# Pairing a minibinder with the strands of a WYL domain

Exposed β-strands pose a two-part chemical problem. Their backbone groups need hydrogen-bond partners in the right register, while the nonpolar side chains beside them need a cover that fits. This site, on a WYL domain-containing protein from Segatella copri, presents both, along with a rim of polar and charged residues.

Target sequence: MNTIFIIFISVFTTFSSKNEQLIRENKDGSCIFQISLVINFELYSVLMSYGPGVRVISPRCAVSYMKDKTKEMADIYEEPFHFEEGDN

Starting binder, a 92-residue minibinder: SPEELRRMAELIRAYAREAGDEAALRRLERIEGSPGIEELVERYRRAREREGVPTERYRVAIEPLPGSPEERIQLMLSLYEFAVIQQALESN

The two are predicted to dock like this:
């Protein structure tokens, strides 16, 4: 199923060699998307909307932001919420 | 860069066609359309005023986790849309 997708990415990354790679294919079928962007709250909102469906590889500041924010998200669910409205 | 954006759009279109993802093709057309971009640009301009105006660009590398081709294509579309809005803001 993903073989055609991987082959197409490999061809396209070869064409991009002179300036920048948009997509880098790994042998295990995973890929890395690269693009030049301003990093701001809007970018982080887009990335967060995918939850565990994405991993930020670089730059370090973006990796750290995602790491810190996902820890904060997990922490707010570790404490039970006490709500007296019902038996559940 | 406009050249990078054009190449990314072509790549997304090819992937969406290979996957038969008509929703992705429609979303790409909406992003490429001028009227839709103007409205999105205004929305992001208001959000940027709250955060300040960062200007430094970074080469951002992102790995989609293994999943359906449609999920990967939607991530590519979201990044592309974000990049198009940034380019439009710089042109104004």
């Amino acid at each position: 199923m993903n073989t055609i997708f991987i082959i197409f990415i490999s061809v396209f990354t070869t064409f991009s060699s002179k300036n920048e790679q948009l997509i880098r294919e790994n042998k295990d079928g995973s890929c890395i998307f690269q693009i030049s962007l301003v990093i701001n709250f809007e970018l982080y909102s887009v990335l967060m909307s995918y939850g565990p469906g994405v991993r930020v590889i670089s730059p370090r500041c973006a990796v750290s932001y995602m790491k810190d924010k996902t820890k904060e998200m997990a922490d707010i669910y570790e404490e039970p919420f006490h709500f007296e409205e019902g038996d559940n | 860069s406009p050249e990078e954006l054009r190449r990314m759009a072509e790549l997304i279109r090819a992937y969406a066609r290979e996957a038969g993802d008509e929703a992705a093709l429609r979303r790409l057309e909406r992003i490429e359309g001028s009227p839709g971009i103007e409205e999105l640009v205004e929305r992001y301009r208001r959000a940027r005023e709250r955060e300040g105006v960062p200007t430094e660009r970074y080469r951002v590398a992102i790995e989609p986790l293994p999943g359906s081709p449609e999920e990967r294509i939607q991530l590519m579309l979201s990044l592309y849309e974000f990049a198009v809005i940034q380019q439009a803001l710089e042109s104004n």

All structures and binding effects here are computed estimates, and confirming them would take experiments.

In the starting model, a binder strand spanning Y58 to P64 pairs with target backbone at F33, I35 and L37, and also at R55, I57 and S58. Binder helix 4 covers a largely nonpolar surface running from target L37 to Y50. Helix 1 lies near the target's N-terminal region, and helix 3 reaches target E42. Each variant is built on the current lead and compared with it, beginning with the starting binder.

## Helix 1, the strand and helix 4

Variant 1 combines E4D and A14Y in helix 1. Binder E4 touches target L22 and I35 and sits near the like charge of target E20, while A14 touches target F8. The pair is predicted to be neutral and is not kept. Neither new side chain holds a persistent contact, which suggests that the original contacts contribute little in this pose.

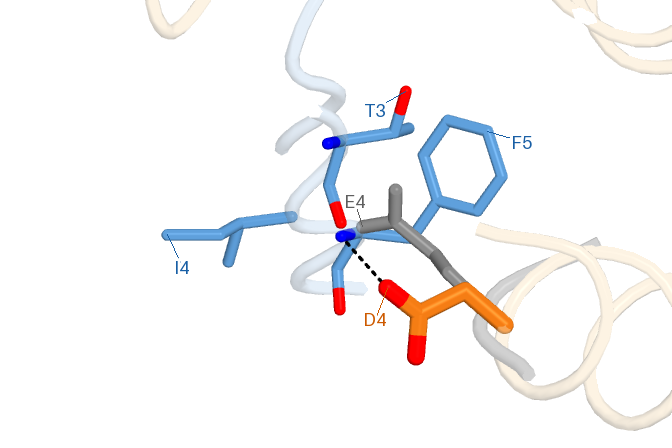
E4D near target T3, I4 and F5, with the old binder overlaid on the new pose; in close-ups the old side chain is gray, the new one orange and target residues blue. These views use one predicted model apiece and draw its polar contacts as dashes; the discussion ignores those that don't recur across predictions.

Variant 2 introduces I62A in the strand and L75K in helix 4. Binder I62 pairs with the backbone of target F33 and contacts L47; binder L75 rests against target F33, Y50 and V54. Predicted affinity falls, and the lead is unchanged. The complex cannot be modelled reliably. Removing nonpolar bulk and placing a charge against a hydrophobic patch could each be responsible.

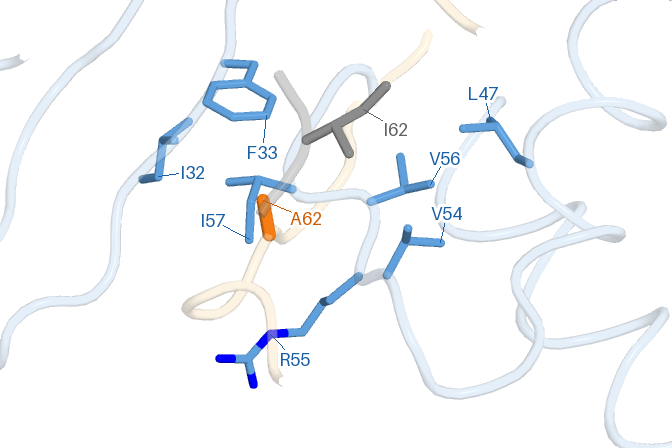
I62A beside target F33, L47 and V54, with the variant overlaid on the earlier pose.

Variant 3 makes only L75Q, replacing the leucine that meets target F33, Y50 and V54. This is computed to be unfavorable and is dropped. Again no dependable binding arrangement emerges. Glutamine is uncharged and close to leucine in size, so the likely cost is burying a polar amide among nonpolar groups.

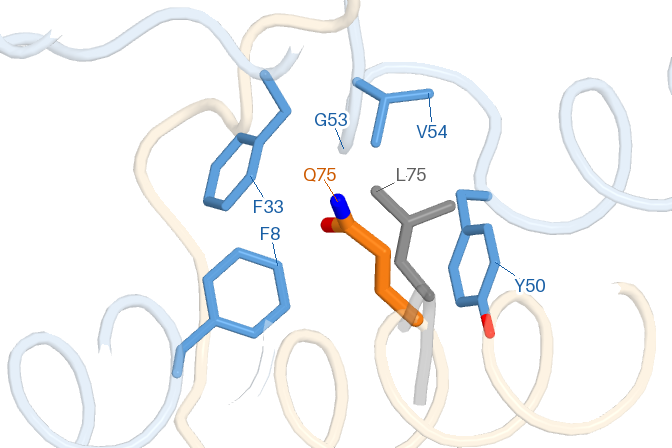
L75Q with target F33, Y50, G53 and V54.

Variant 4 carries E4Y, exchanging the helix 1 glutamate that touches target L22 and I35 near E20. Predicted affinity is essentially unchanged, so E4 stays. The tyrosine contacts all three residues and hydrogen-bonds to the backbone of target Q34, while binder R59 gives up some contacts nearby. Relief of charge repulsion may be offset by that rearrangement.

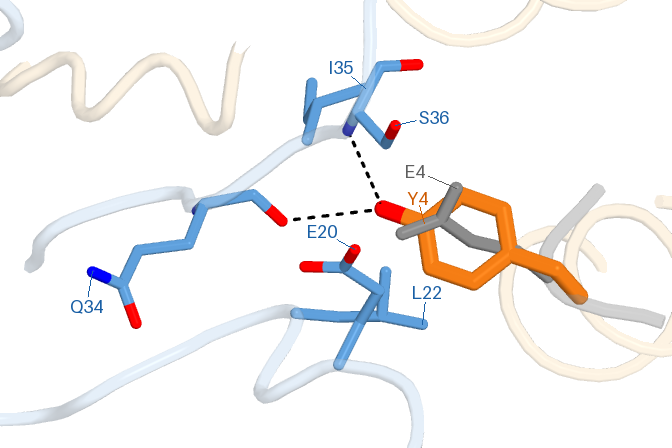
E4Y among target E20, L22, Q34, I35 and S36.

Variant 5 pairs I62H with F82Y. Binder I62 sits by target F33 and L47, and F82, in helix 4, touches target L37, E42 and L43. The combination is predicted to be deleterious and is discarded. Its placement on the target is too uncertain to interpret. Both substitutions add polar groups to largely hydrophobic contacts, a plausible cost that cannot be assigned to either alone.

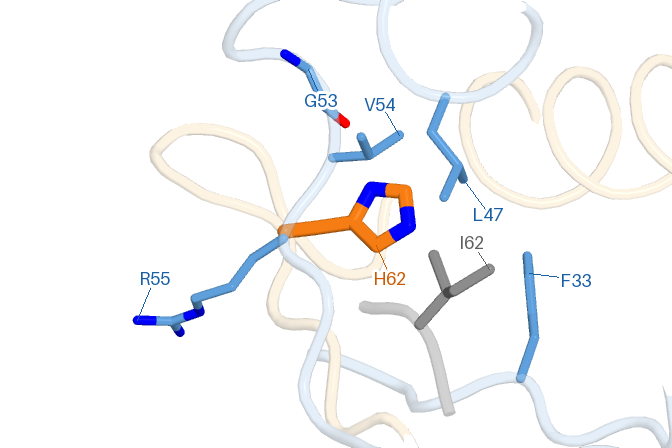
I62H beside target F33, L47 and V54, with the variant overlaid on the earlier pose.

Variant 6 makes A61I in the strand, where alanine touches target Q34 and I57 and forms backbone hydrogen bonds with target I57 and S58. The computed effect is neutral, and alanine is retained. Isoleucine preserves the pairing and adds contact with target I32 and S58. This position appears to have room for a larger side chain without needing one.

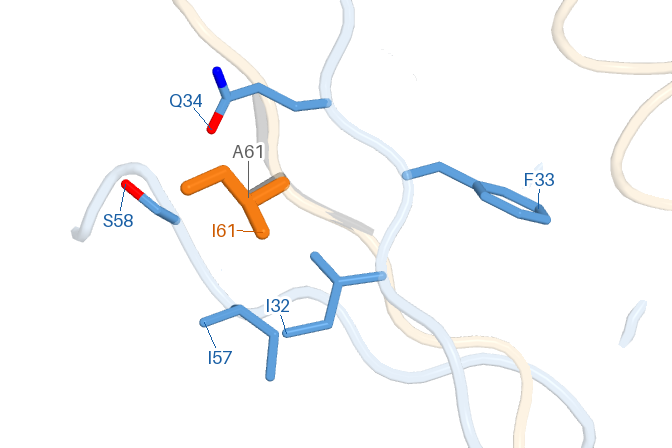
A61I with target I32, Q34, I57 and S58.

## Helix 3 and the rim around target Y50

Variant 7 introduces Y44Q in helix 3, where the tyrosine leans against target E42. Predicted affinity rises, and this becomes the current lead. Glutamine touches the same glutamate, while the salt bridge between binder R59 and target E20 disappears. A flexible polar side chain may suit this acidic neighbor better than a ring, but the contacts do not explain the gain.

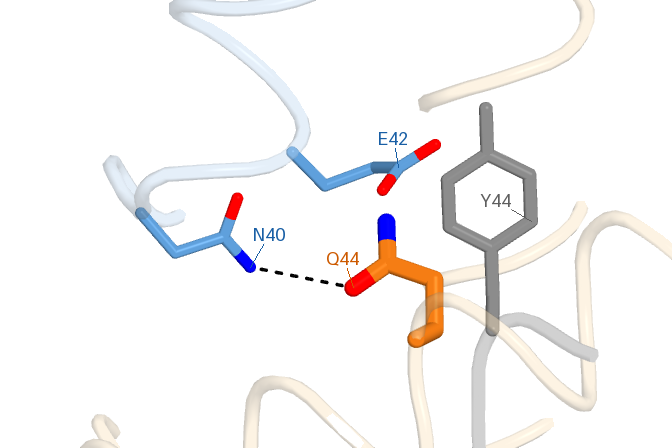
Y44Q next to target N40 and E42.

Variant 8 combines E49K in helix 3 with S78D in helix 4. Binder E49 has no lasting contact, whereas S78 touches and hydrogen-bonds to target Y50. The pair is computed to be favorable, and both substitutions carry forward. D78 keeps the hydrogen bond and also reaches target V46; K49 stays out of contact. A carboxylate is a good acceptor for a tyrosine hydroxyl, but the charge reversal at binder position 49 could also matter.

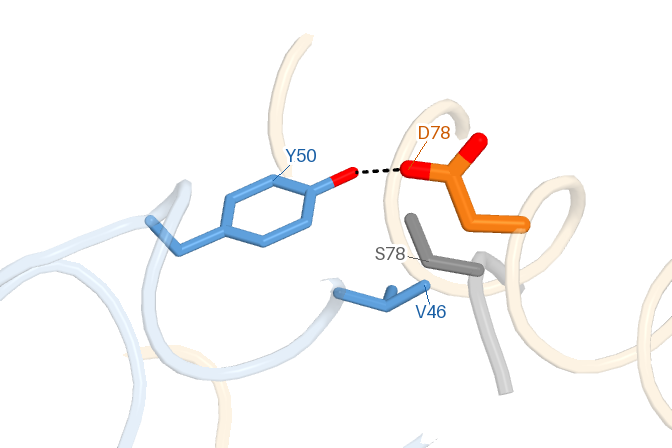
S78D with target V46 and Y50.

Variant 9 carries S1A and L65R. Binder S1 does not engage the target. L65, just beyond the strand, bonds through its backbone to target G53 and touches G53, V54 and R55. Together they are predicted to be beneficial, giving a new lead. A1 makes no lasting contact, and R65 keeps the backbone bond but leaves target R55, which also loses its salt bridge to binder E63. Binder I62 now reaches target V54, and binder R72 touches target C31 and bonds to the G29 backbone. The benefit may come indirectly through these neighbors.

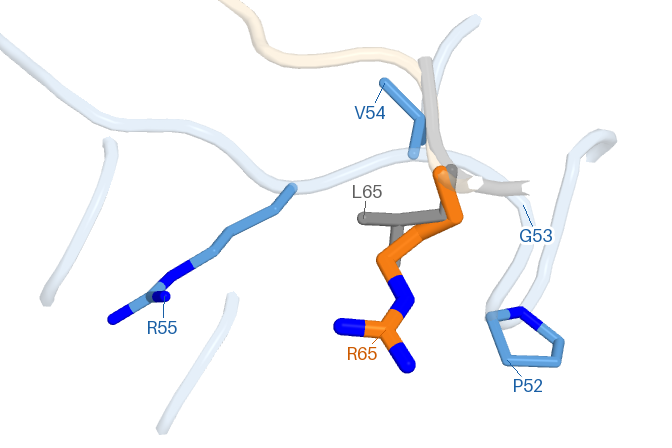
L65R beside target P52, G53, V54 and R55.

## The start of the strand and its helical neighbors

Variant 10 makes E4Q, Y15L and R59P. In the current lead, binder E4 touches target L22 and I35 and bonds to the S36 backbone, while Y15 touches target I23 and bonds to E25. Binder R59 lies against target Q34 and I35 and hydrogen-bonds to S36 and the backbones of N19, Q21 and Q34. Predicted affinity falls, so none is adopted. Q4 moves to target Q21, L15 to target I4, and the proline touches only target Q34. Losing the arginine's hydrogen bonds is one possible cause.

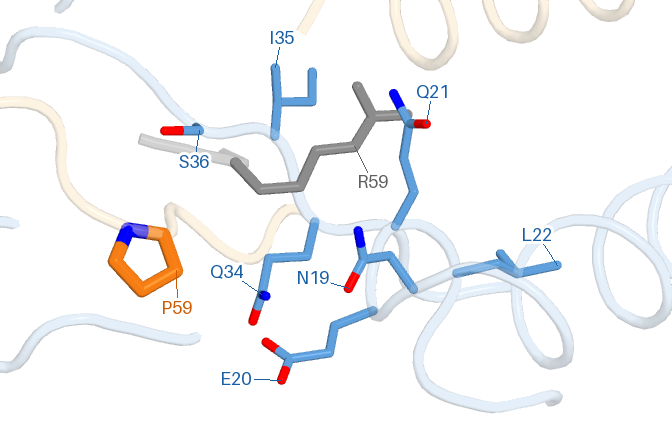
R59P with target N19, Q21, Q34, I35 and S36.

Variant 11 combines E4Q and R59P, altering the two binder residues that meet target I35 and S36 while leaving Y15 in place. This is computed to be unfavorable and is set aside. Q4 keeps its hold on target I35 and the S36 backbone, but proline again retains only target Q34, and binder Y15 loses target I23 and E25. Evidently the predicted loss does not require Y15L.

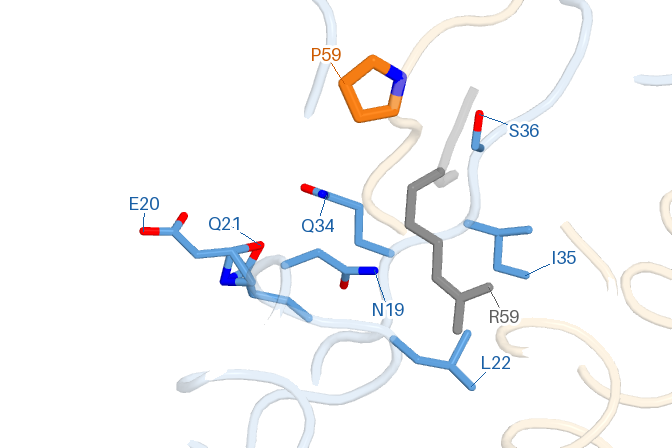
R59P near target E20, Q21, Q34 and S36.

Variant 12 makes V60A in the strand. The valine pairs with the backbone of target I35, and its side chain meets target L37, I39 and P59. The substitution is predicted to be deleterious, and valine stays. Alanine keeps the backbone bond but loses those side-chain contacts. Pairing alone seems insufficient: valine both fills this hydrophobic space and favors strand geometry.

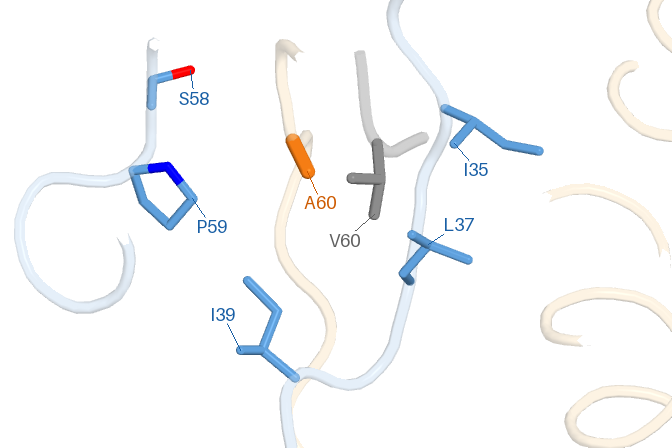
V60A with target I35, L37, I39 and P59.

Variant 13 carries E4Q and Y15L, changing the helix 1 residues that contact target L22, I35 and S36, and target I23 and E25, respectively. Predicted affinity holds level, and the lead stands. Q4 touches target I35 and S36, keeping the backbone bond, while L15 shifts to target F5. Since variant 10 differs only by R59P, the proline appears costly in this background.

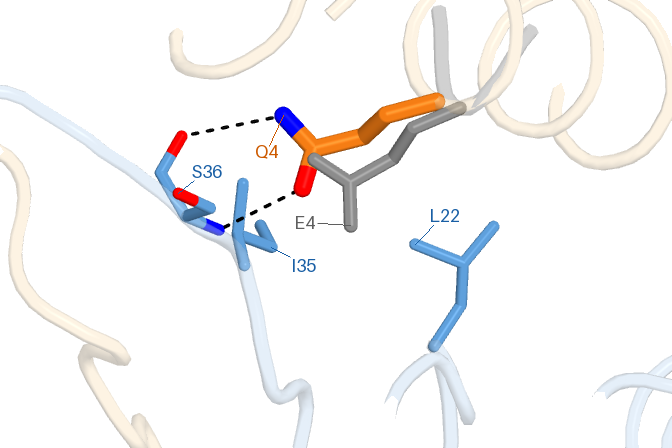
E4Q by target L22, I35 and S36, with the old binder overlaid on the new pose.

Variant 14 introduces R59P, G67R and F82L. Binder R59 supplies the hydrogen bonds around target N19, Q21, Q34 and S36, loop residue G67 makes no regular contact, and F82 covers target L37, E42 and L43. Predicted affinity rises sharply, and all three enter the lead. Proline touches only target Q34, R67 remains unengaged, and L82 keeps the phenylalanine's partners.

Binder E4 now hydrogen-bonds to target Q21 and S36, perhaps replacing some of what arginine provided; both earlier proline variants had glutamine there. Leucine may also fit its patch better than a rigid ring. No variant separates these effects, so the gain belongs to the combination.

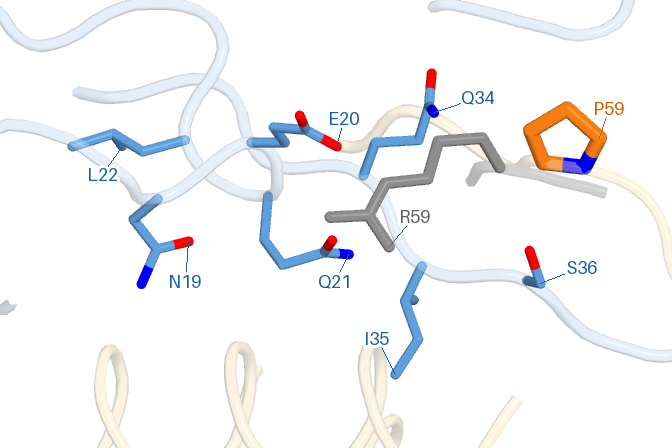
R59P among target N19, Q21, L22, Q34 and S36.

## The helical faces and the loop before the strand

Variant 15 pairs R7K with E56K. Binder R7, in helix 1, forms a salt bridge with target E20 and bonds through its backbone to target N19. Loop residue E56 only grazes target L37, V38 and I39. The pair is predicted to be neutral and is not retained. K7 reproduces both interactions and K56 remains marginal, though binder E4 loses its bond to target Q21. Either positive side chain seems adequate opposite target E20.

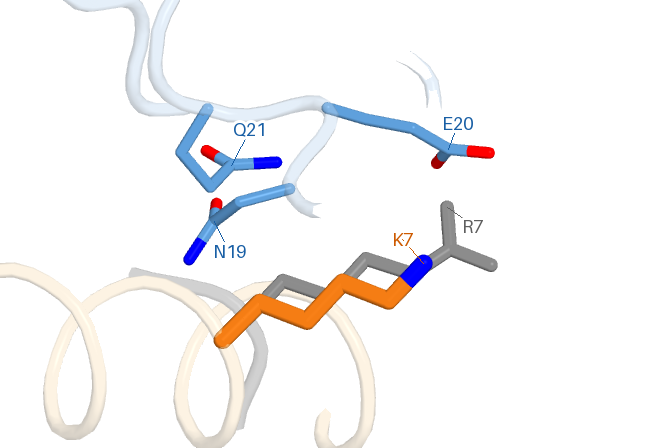
R7K with target N19, E20 and Q21.

Variant 16 combines E56Y and L75P. Binder E56 skims target L37 to I39, while L75 touches target Y50 and V54 and bonds to Y50 through its backbone. The result is computed to be unfavorable, leaving the lead intact. Y56 remains peripheral. P75 keeps contact with target Y50 but loses the bond and V54, and binder R7 loses its salt bridge. Proline probably distorts helix 4 and covers the patch poorly, although E56Y may contribute.

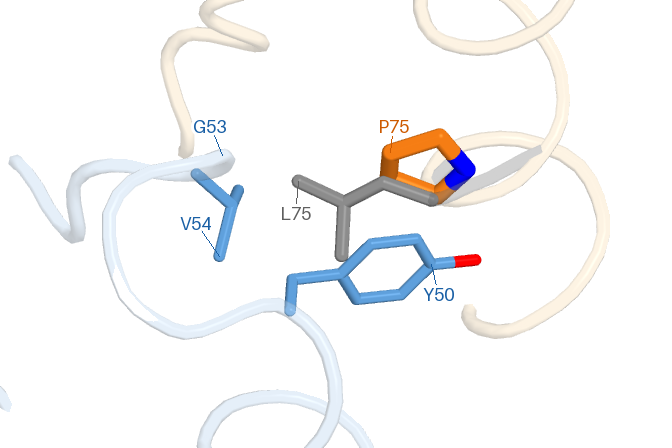
L75P beside target Y50, G53 and V54.

Variant 17 makes Q44R and D78A. In the current lead, binder Q44 hydrogen-bonds to target E42, and D78 touches and bonds to target Y50. Predicted affinity shows no clear change, so neither is kept. R44 forms a salt bridge with target E42, while A78 only brushes target V46 and Y50. The gain and loss may cancel, or both rim interactions may be modest.

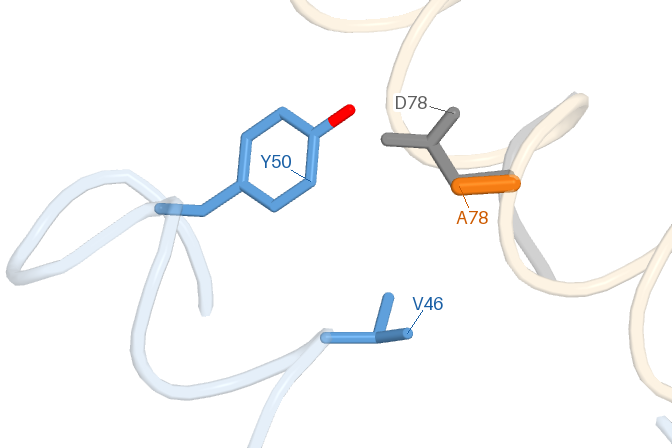
D78A with target V46 and Y50.

Variant 18 carries M8V in helix 1 and Q86V in helix 4. Binder M8 reaches target Q21, F33 and I35; Q86 touches target L37 and V38 and bonds to the V38 backbone. The substitutions are predicted to be deleterious and are dropped. The binder shifts, with V8 meeting target I7 and F33, V86 meeting target I35, and binder E4 losing several contacts. Valine is shorter than either original, has no side-chain hydrogen-bonding group and suits helices less well, so either change could be responsible.

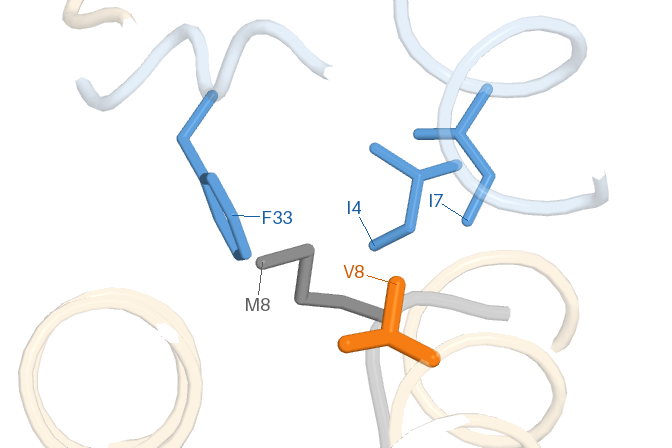
M8V near target I4, I7 and F33, with the old binder overlaid on the new pose.

Variant 19 makes L11A in helix 1, where leucine lies against target Q21 and L22. Predicted affinity falls, and leucine is kept. Alanine has no sustained contact, and the hydrogen bonds from binder E4 to target Q21 and from binder Y15 to target E25 disappear. The leucine probably helps seat the helix so that its polar neighbors can reach their partners.

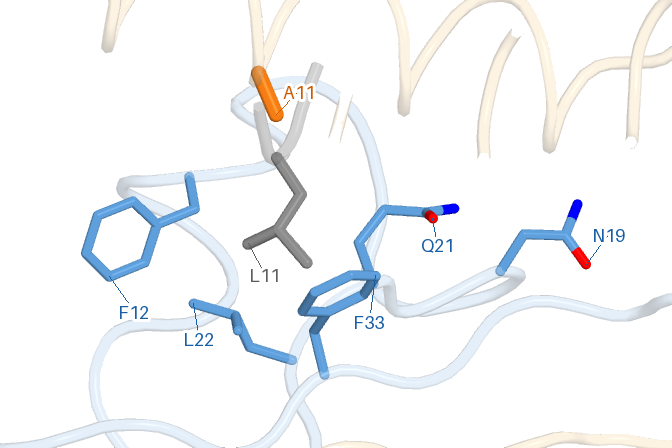
L11A with target F12, Q21, L22 and F33.

## The assembled interface

Variant 14 is the best design overall, with a confidently modelled interface and a predicted affinity far above that of the starting binder. It carries S1A, Y44Q, E49K, R59P, L65R, G67R, S78D and F82L.

Final binder: APEELRRMAELIRAYAREAGDEAALRRLERIEGSPGIEELVERQRRARKREGVPTERYPVAIEPRPRSPEERIQLMLDLYELAVIQQALESN

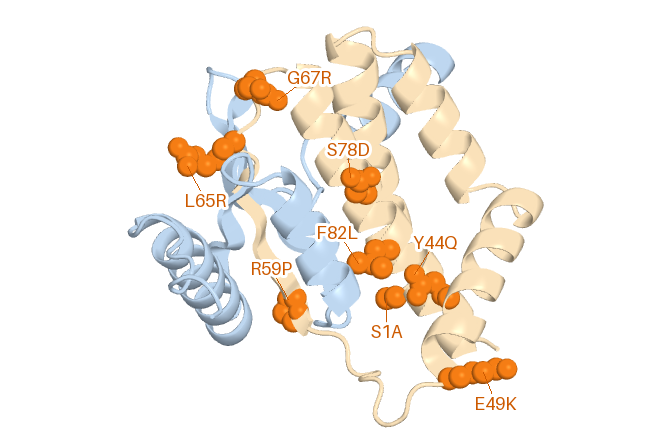
The whole final complex, with the target pale blue, the binder pale orange and side chains that differ from the start shown as orange spheres.

The predictions favor a paired strand backed by hydrophobic side chains. Binder positions 58, 60 and 62 bond to the backbone of target L37, I35 and F33, while positions 61, 63 and 65 follow target S58 to G53. Single substitutions support keeping V60 against target L37 and I39, L75 against target Y50 and V54, and L11 against target Q21 and L22. The evidence for nonpolar I62, M8 and L82, and for Q86 bonding to the target V38 backbone, comes only from combined changes.

At the rim, the models favor a polar side chain at binder position 44 facing target E42 and accept either arginine or lysine at position 7 facing target E20. Aspartate at position 78 suits target Y50 but may be dispensable. Proline at binder position 59 is favored only in the company of E4, R67 and L82. The predictions argue against polar groups or proline at position 75 and against trimming positions 11 or 60 to alanine, and they show no reward for extra bulk at positions 4 or 61.